The target is methylated-DNA--protein-cysteine methyltransferase from Psychrobacter, a repair protein that removes alkyl groups from damaged DNA. The site considered here is mostly helical, with neighbouring loops and a short stretch of strand at its edges, and it mixes nonpolar side chains with polar and charged ones.

The target sequence, which may be one domain of the protein, is: MIVTKVALSDITNDNPPLSSDAALVLASHTVGGTAKLIWCNWLAADECWQDKIKLKALAKHYKLDEPLDSSGLKFVPLEQLDANDSEQQLLLTAVAQMQEYLQGRRQDFDLPLDVSLGTPFQQQVWQALLDINHGETISYKTLAECVNNPKGYRAVANANGKNPLSIIIPCHRVIASDGKLGGYTGGLDKKEHLLALECIKVNP

The binder is a nanobody, and its starting sequence is: QLQLVESGGGLVQAGGSLRLSCTASGSATLEGWFRQGPGKEREFVAVILVLLGRAYYVDSVKGRFTISRDNAKNTLYLQMNSLKSEDTAVYYCAAIASSSATDWYWGKGTRVTVSS

Predicted starting complex, target first:
Amino acid sequence: MIVTKVALSDITNDNPPLSSDAALVLASHTVGGTAKLIWCNWLAADECWQDKIKLKALAKHYKLDEPLDSSGLKFVPLEQLDANDSEQQLLLTAVAQMQEYLQGRRQDFDLPLDVSLGTPFQQQVWQALLDINHGETISYKTLAECVNNPKGYRAVANANGKNPLSIIIPCHRVIASDGKLGGYTGGLDKKEHLLALECIKVNP
Amino acid sequence: QLQLVESGGGLVQAGGSLRLSCTASGSATLEGWFRQGPGKEREFVAVILVLLGRAYYVDSVKGRFTISRDNAKNTLYLQMNSLKSEDTAVYYCAAIASSSATDWYWGKGTRVTVSS
């Protein structure tokens, strides 16, 4: 398992001021003999990447040995990623696709994902999110209907907020039925920025 | 379907310089150079994030090799300075296409021989 951190300033050079200290933490792991992206999430400047990755849950789910830093989990700074390693090469590809997306040159991600850490219900919700096209939105009500839980508005909103792959799984494309933003775990400033990037208008 | 064509290989004396070129037929997310020395496995040399122009190098070439692009010509370069006999290899241009794949597309390679 490889973890890296990327400052948004390193991949967006000239975008409108989304917090200049915003960063992403990405993780890759080999699942069934293939490197998969397992984590992508926002990191504030004063946060440790270990707090944003559920290390105990990841270690248990992927059967990593203790101590994690010696037997299967390695932090590699973005500038030190090694393209000979399949997990590290996947992180370089994910960062490059993220750069293209954040600069308006990519609409969809084509990355091998593993979301098996989630409950079966969470995985259903996240799969439904992946079907929402760039530049389009659905309501939380519509998302609940898509997963055959039409009265489960709160459960769907909670699963949406627990998305392990921010941006790549487009939880920001779910808004309130009245066209207002709703919630976003990374902060509403980031949700507004992503929707504006995709040319989506929301009600104040 | 991404096609890569290398050029600029040859024979050079130790301490000399050489510049490799690679022209791509399409858009890439990542581009780079790998090499395979006699009796060795293919190894990473340098990679560039195409859009930012940020480069990554194997430690053995840092300060001696420079990867760069001409965006107008869709051409990747490797400037190799202070060449050593251990730099003798077939050099491969490689790319990850913008369209989706995580797999590398490879050129046919160009031979670099460093004489002592």
């Amino acid at each position: 398992m490889i973890v890296t951190k990327v400052a948004l300033s390193d991949i967006t050079n000239d975008n409108p001021p989304l917090s200049s200290d915003a960063a992403l933490v990405l993780a890759s792991h080999t699942v069934g003999g293939t490197a998969k992206l397992i984590w992508c999430n926002w990191l504030a400047a004063d946060e440790c990447w270990q707090d944003k990755i559920k290390l105990k849950a990841l270690a248990k789910h992927y059967k990593l040995d203790e101590p994690l830093d010696s037997s299967g989990l390695k932090f590699v700074p973005l500038e030190q990623l090694d393209a000979n390693d399949s997990e590290q090469q996947l992180l370089l590809t994910a960062v490059a696709q993220m750069q293209e997306y954040l600069q308006g040159r990519r609409q969809d991600f084509d990355l091998p994902l593993d979301v098996s850490l989630g409950t079966p219900f969470q995985q259903q919700v996240w799969q439904a999110l992946l079907d929402i096209n760039h530049g389009e939105t659905i309501s939380y009500k519509t998302l609940a209907e898509c997963v055959n839980n039409p009265k489960g508005y709160r459960a769907v909103a909670n699963a949406n907020g627990k998305n392990p792959l921010s941006i790549i799984i487009p939880c920001h494309r779910v808004i309130a039925s009245d066209g207002k933003l709703g919630g976003y775990t990374g902060g509403l400033d980031k949700k507004e920025h992503l929707l504006a990037l995709e040319c989506i208008k929301v009600n104040p | 379907q991404l096609q890569l064509v290398e050029s600029g290989g040859g024979l050079v004396q130790a301490g000399g310089s050489l510049r490799l070129s690679c022209t791509a037929s399409g858009s890439a997310t990542l581009e780079g150079w790998f090499r395979q020395g006699p009796g060795k496995e293919r190894e990473f040399v340098a990679v560039i994030l195409v859009l930012l122009g940020r480069a990554y190098y194997v430690d053995s070439v840092k300060g001696r090799f420079t990867i760069s692009r001409d965006n107008a010509k869709n051409t990747l370069y490797l400037q190799m300075n202070s060449l050593k006999s251990e730099d003798t290899a077939v050099y491969y241009c490689a790319a990850i296409a913008s369209s989706s794949a995580t797999d590398w597309y490879w050129g046919k390679g160009t031979r670099v021989t460093v004489s002592s």

Residues are numbered sequentially along each chain, without an antibody numbering scheme. All structures and effects on binding are computed rather than measured, so they may be mistaken.

In the starting model, binder T29, L49 and L51 lie along the target stretch from A96 to R105. Binder L52 and R54 reach target D10, while binder F44 and Y56 cover parts of the segment from L78 to L92. The nanobody's third binding loop, CDR3, meets target Q89, R106, D110 and P112. Each mutant is made from the best design so far, called the incumbent, and is compared with it. Substitutions are always in the binder.

The first mutant is S98P, at a CDR3 serine that makes a backbone hydrogen bond with target R106. Predicted affinity increases greatly, and this mutant becomes the incumbent. The proline keeps that bond, and binder A101 gains a backbone hydrogen bond to target T93 and packing against target L111. Proline restricts backbone rotation, so it probably helps by holding the loop in a shape that brings A101 onto the target.

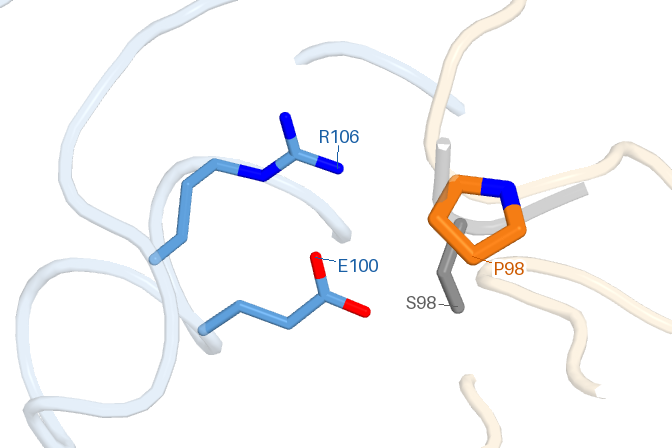
S98P beside target E100 and R106, with the old side chain in gray, the new one in orange and target residues in blue. Here and below, any dashes link polar atoms that lie close in one sampled model; a bond that most other predictions lack is treated as absent in the text.

In L30M + Y56R, the leucine being replaced only grazes target L92 and T93, while the tyrosine rests against target L78, E79 and L92. The mutant ranks far lower and cannot be placed reliably on the target. Arginine might seem a good partner for E79, but it probably covers the two target leucines less well than an aromatic ring does. The methionine may share the blame.

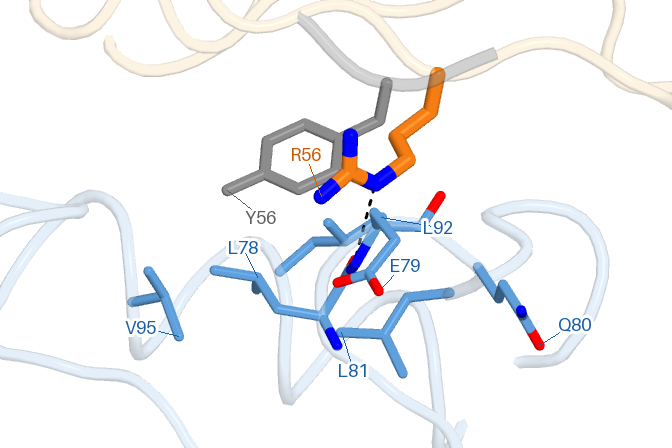
Y56R among target L78, E79, L81, L92 and V95.

T29R replaces a threonine that lies against target A96 and E100 and, in the incumbent, hydrogen bonds to E100. Predicted affinity decreases sharply, and no dependable binding arrangement emerges. Although arginine complements glutamate in charge, it is likely too long for a position this close to the helix.

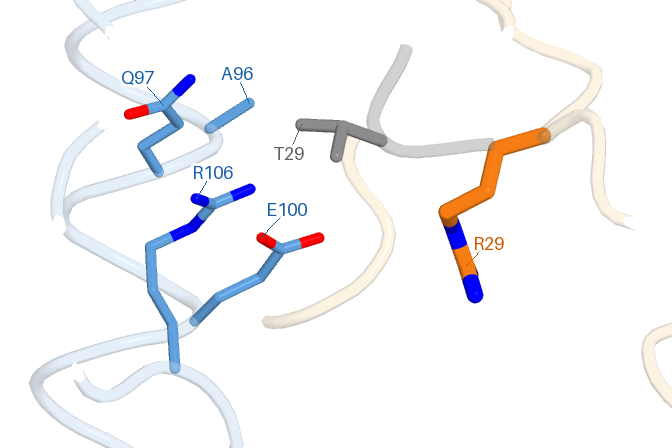
T29R overlaid on the incumbent's pose, near target A96, Q97, E100 and R106.

T29L puts an uncharged, nonpolar side chain in place of the same threonine, over target A96 and E100. It ranks far worse, with its placement uncertain. Leucine is larger than threonine and has no hydroxyl, so crowding, loss of the hydrogen bond, or both could be responsible.

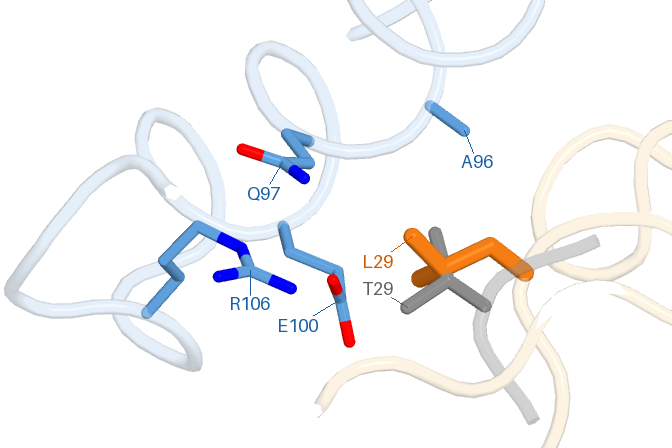
T29L with target A96, Q97, E100 and R106.

P98L exchanges the proline whose backbone bonds to target R106. The result is a large decrease in predicted affinity, and the model no longer settles on a complex. Leucine could in principle make the same backbone bond, which suggests that the value of proline lies in its constraint on the loop more than in its nonpolar character.

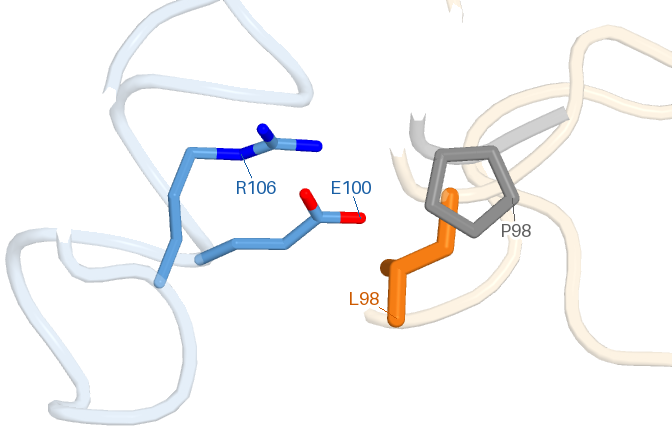
P98L next to target E100 and R106.

With T29Y, an aromatic ring replaces the threonine that contacts target A96 and bonds to E100. This mutant ranks far below the incumbent and has no trustworthy pose. Tyrosine does have a hydroxyl, but it sits much farther from the backbone, where it probably cannot do the job of threonine's.

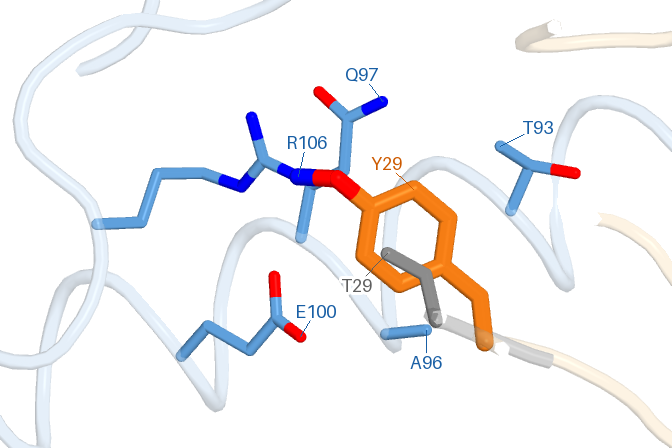
T29Y alongside target T93, A96, Q97, E100 and R106.

S99E + A101L alters two CDR3 residues. Binder S99 just brushes target D110, whereas A101 makes backbone hydrogen bonds to target Q89 and T93 and nestles against L111 and P112. Predicted affinity decreases steeply, leaving the binding mode unresolved. A leucine could push the loop backbone away from its partners, and a glutamate could be repelled by D110. The pair does not separate these effects.

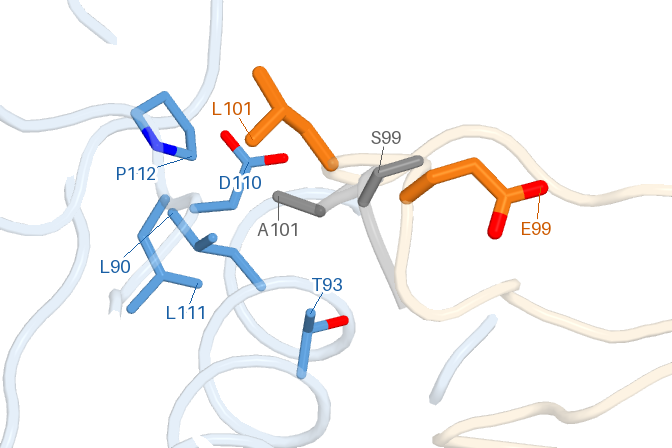
S99E + A101L with target L90, T93, D110, L111 and P112.

L30Q + L52H makes two leucines polar. Binder L30 is in marginal contact with target L92 and T93, and L52 leans on target I11 and Q99, with a backbone hydrogen bond to the latter. The mutant ranks much lower. Lost nonpolar contact is a possible cause, but without a reliable structure it cannot be traced to either position.

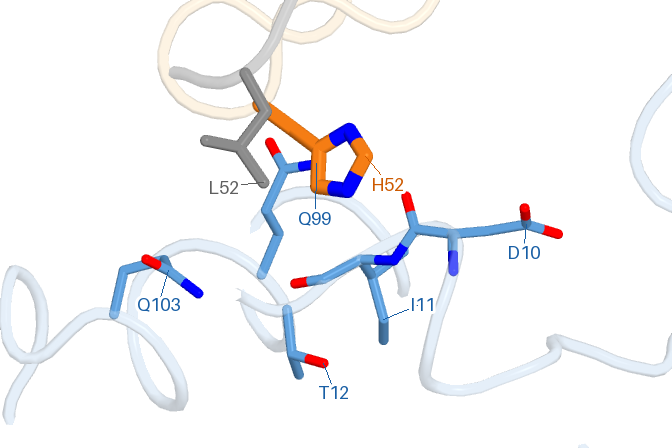
L52H superimposed on the incumbent's pose, near target D10, I11, T12, Q99 and Q103.

In S99N + T102L, the serine lightly touches target D110, and the threonine by now only skims target Q89 and L90. This mutant ranks higher, and both substitutions pass into the new incumbent. Binder N99 stays at the fringe of D110, while L102 packs against target A35 and L90. Leucine covering this nonpolar patch is a plausible explanation, although neither substitution is tested alone.

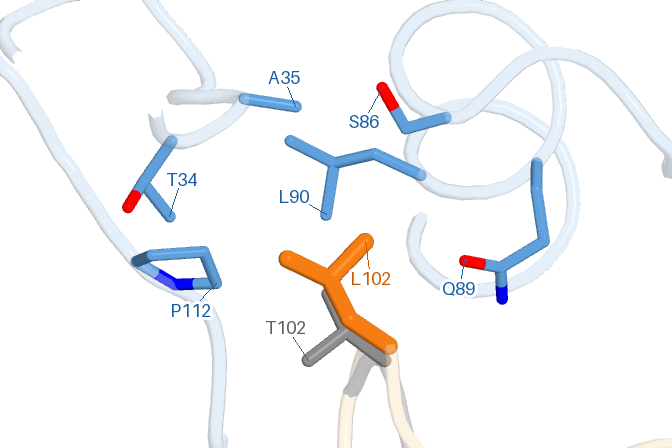
T102L among target T34, A35, Q89, L90 and P112.

A101N + L102T changes the alanine that sits against target L111 and P112 and bonds through its backbone to Q89 and T93, together with the leucine on target A35 and L90. It ranks far worse, and its position on the target is in doubt. Threonine presumably gives up the leucine's packing. Earlier designs dock with T102, however, so crowding by the asparagine may also be involved.

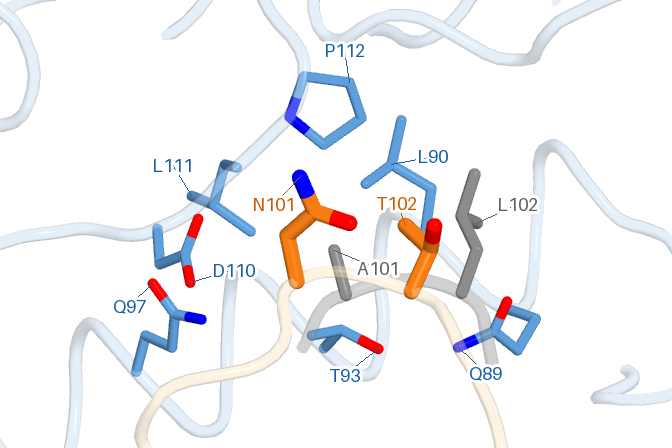
A101N + L102T with target Q89, L90, T93, L111 and P112.

L30Y + I96V enlarges one side chain and trims another. Binder L30 grazes target L92 and T93, and binder I96 grazes target Q89 and T93. Predicted affinity decreases greatly, with no convincing pose. Such light contacts do not explain so large an effect, though either residue might help to support the binder's own loops.

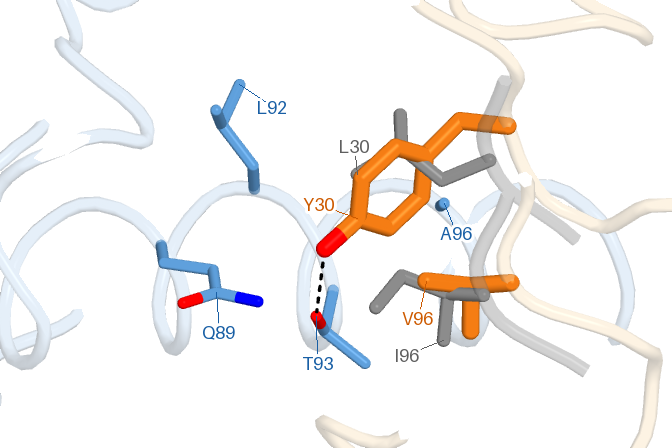
L30Y + I96V near target Q89, L92, T93 and A96.

T29Y now returns in the newer incumbent, where the threonine packs against target A96 and E100 and hydrogen bonds to both E100 and R106. Again the mutant ranks far lower and cannot be docked with confidence. The changes in CDR3 apparently do nothing to make room for a ring here.

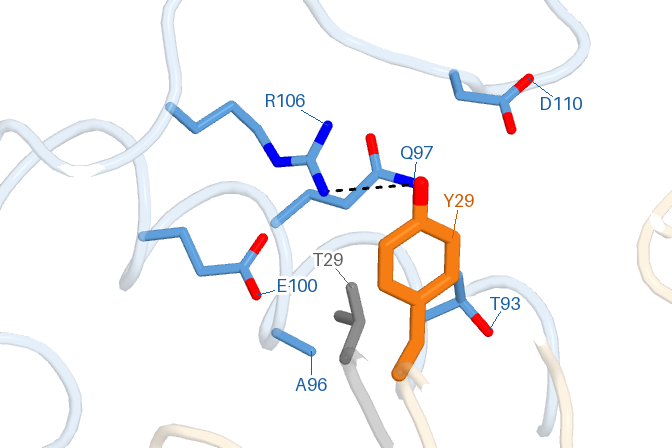
T29Y with target T93, A96, E100, R106 and D110.

A28N replaces the adjacent alanine, which only just reaches target E100. It ranks much worse. The asparagine finds no consistent partner on the target, and although binder L30 gains packing against target T93, binder T29 loses its hydrogen bond to target R106. The substitution seems to shift the loop, suggesting how a residue with little contact of its own can matter through its neighbours.

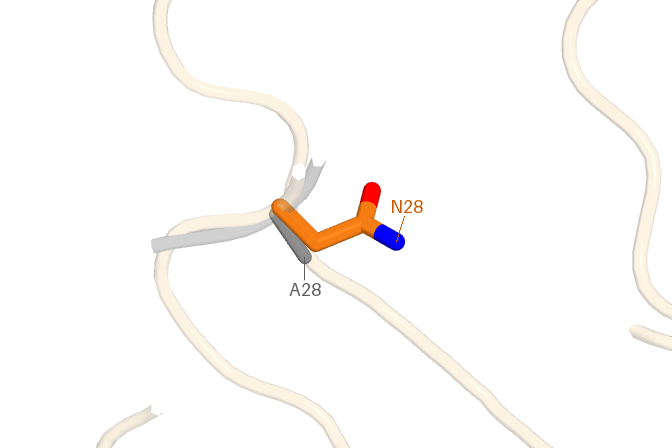
A28N, with no target residue close enough to be drawn.

Y56E puts an acid in place of the ring that covers target L78, E79 and L92. A large decrease in predicted affinity follows, and the modelled complex becomes unreliable. Glutamate offers the leucines little nonpolar surface and would bring a like charge toward E79. Unlike the earlier pair containing Y56R, this mutant isolates the position, and it supports a need for the ring's packing.

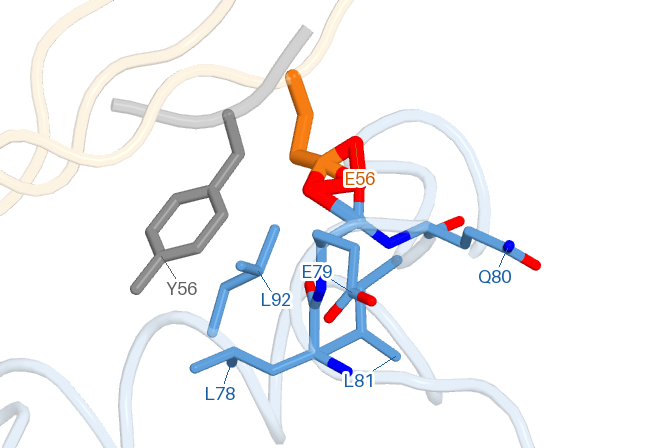
Y56E beside target L78, E79, Q80, L81 and L92.

L52D also introduces an acid, here for a leucine that now rests on target T12, N13 and Q99 and makes a backbone hydrogen bond to Q99. Predicted affinity increases, making this mutant the incumbent. The aspartate hydrogen bonds to Q99 and gives up the packing. Those three target residues are all polar, so a short hydrogen bond acceptor may suit them better than a nonpolar side chain does.

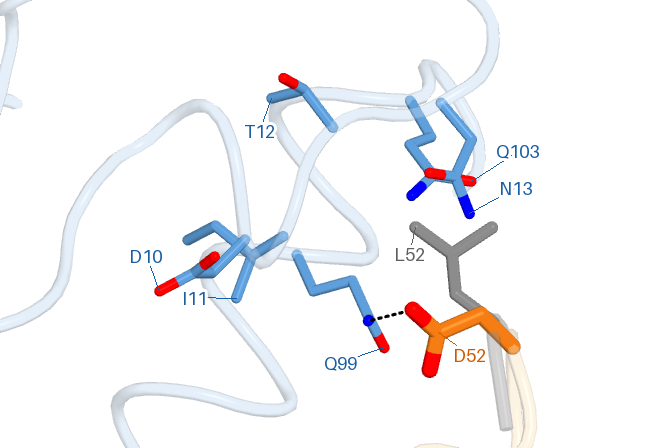
L52D among target D10, I11, T12, N13, Q99 and Q103.

In L51F + R54L, the original leucine lies among target Q99, E100, Q103 and R105, and the arginine packs against target D10 and hydrogen bonds to its backbone. The pair ranks far lower. Binder F51 keeps the same neighbours, but L54 touches target I11 instead of D10, and binder L30 loses the packing it has against target L92 in the incumbent. Losing the hold on D10 is a likely cost, though the bulkier phenylalanine could also displace the binder.

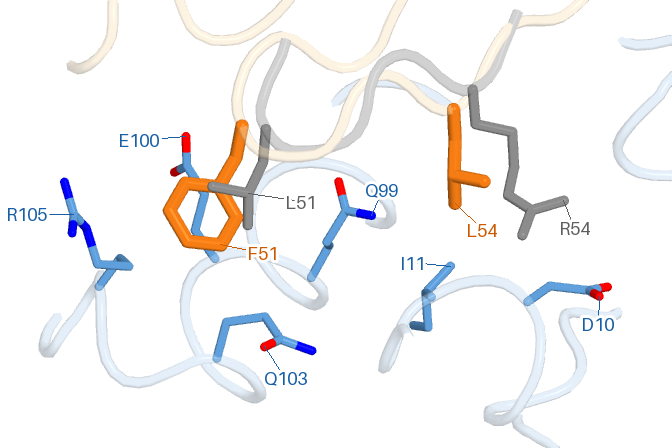
L51F + R54L with target D10, I11, Q99, E100, Q103 and R105.

N99D adds a negative charge at a residue that scarcely meets target D110. The ranking is essentially unchanged, and the incumbent keeps N99. The aspartate's contact is just as slight, so it is probably exposed enough to solvent for the nearby like charge to matter little.

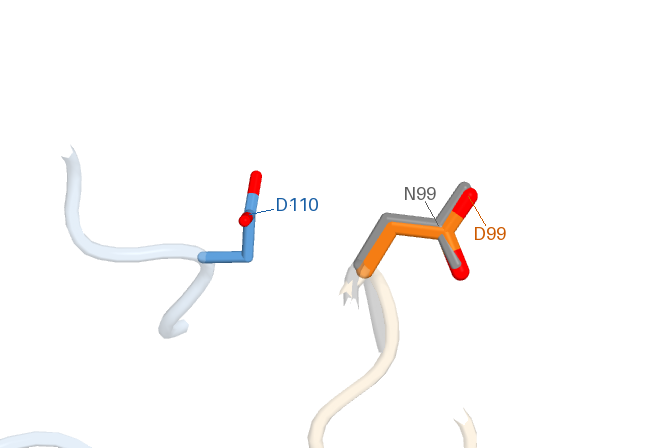
N99D next to target D110.

T29K + L30E places opposite charges side by side. Binder T29 sits on target A96 and E100 and bonds to E100 and R106, and binder L30 packs against target L92. Predicted affinity decreases sharply, and no pose is well supported. Lysine may be too long, as the other replacements for T29 appear to be, and glutamate is a poor partner for a leucine. Either or both could account for the result.

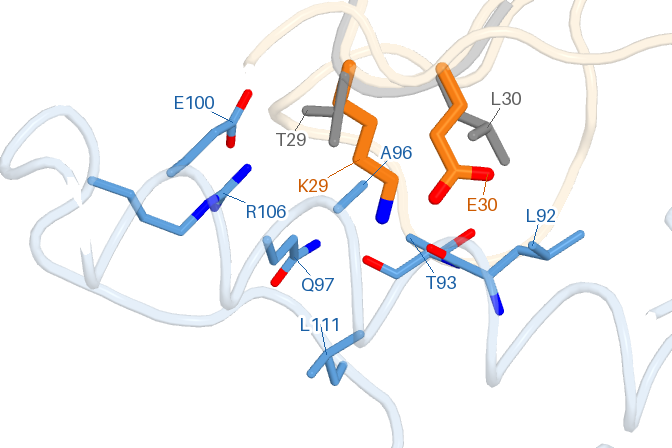
T29K + L30E laid over the incumbent's pose, near target L92, T93, A96, E100 and R106.

The best design of the series is therefore L52D + S98P + S99N + T102L. It ranks far higher than the start, and its interface is predicted with confidence.

Its sequence is: QLQLVESGGGLVQAGGSLRLSCTASGSATLEGWFRQGPGKEREFVAVILVLDGRAYYVDSVKGRFTISRDNAKNTLYLQMNSLKSEDTAVYYCAAIAPNSALDWYWGKGTRVTVSS

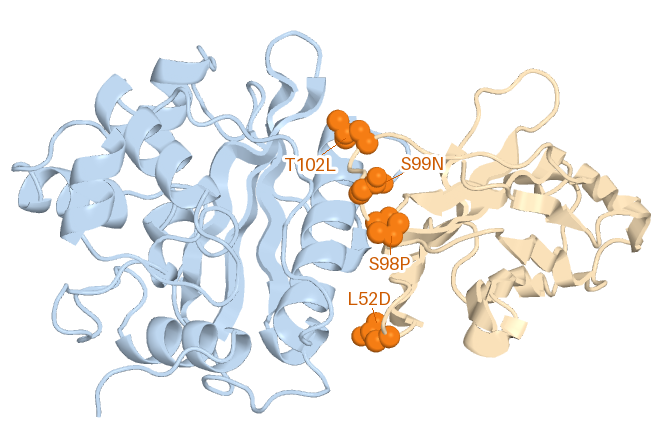
The whole final complex, with the target in pale blue, the binder in pale orange and the side chains that differ from the start as orange spheres.

The predictions favor a binder that fits closely along the target helix running from S86 to Q103. In CDR3 they favor proline at 98, probably to set the loop's shape, and a small alanine at 101, whose backbone bonds to target Q89 and T93. Leucine at 102 covers target A35 and L90, although the evidence for both 101 and 102 comes from paired substitutions. Binder position 99 accepts asparagine or aspartate about equally.

Elsewhere in the binder, the models prefer a compact threonine at 29, hydrogen bonded to target E100 and R106, with alanine beside it at 28. They favor tyrosine at 56 over target L78 and L92, and a short polar aspartate at 52 facing target Q99. The best design also retains L30, L51, R54 and I96, none of which is varied alone. The changes to avoid, by these predictions, are larger side chains at 28, 29 and probably 101, loss of the proline at 98, and charge in place of the ring at 56.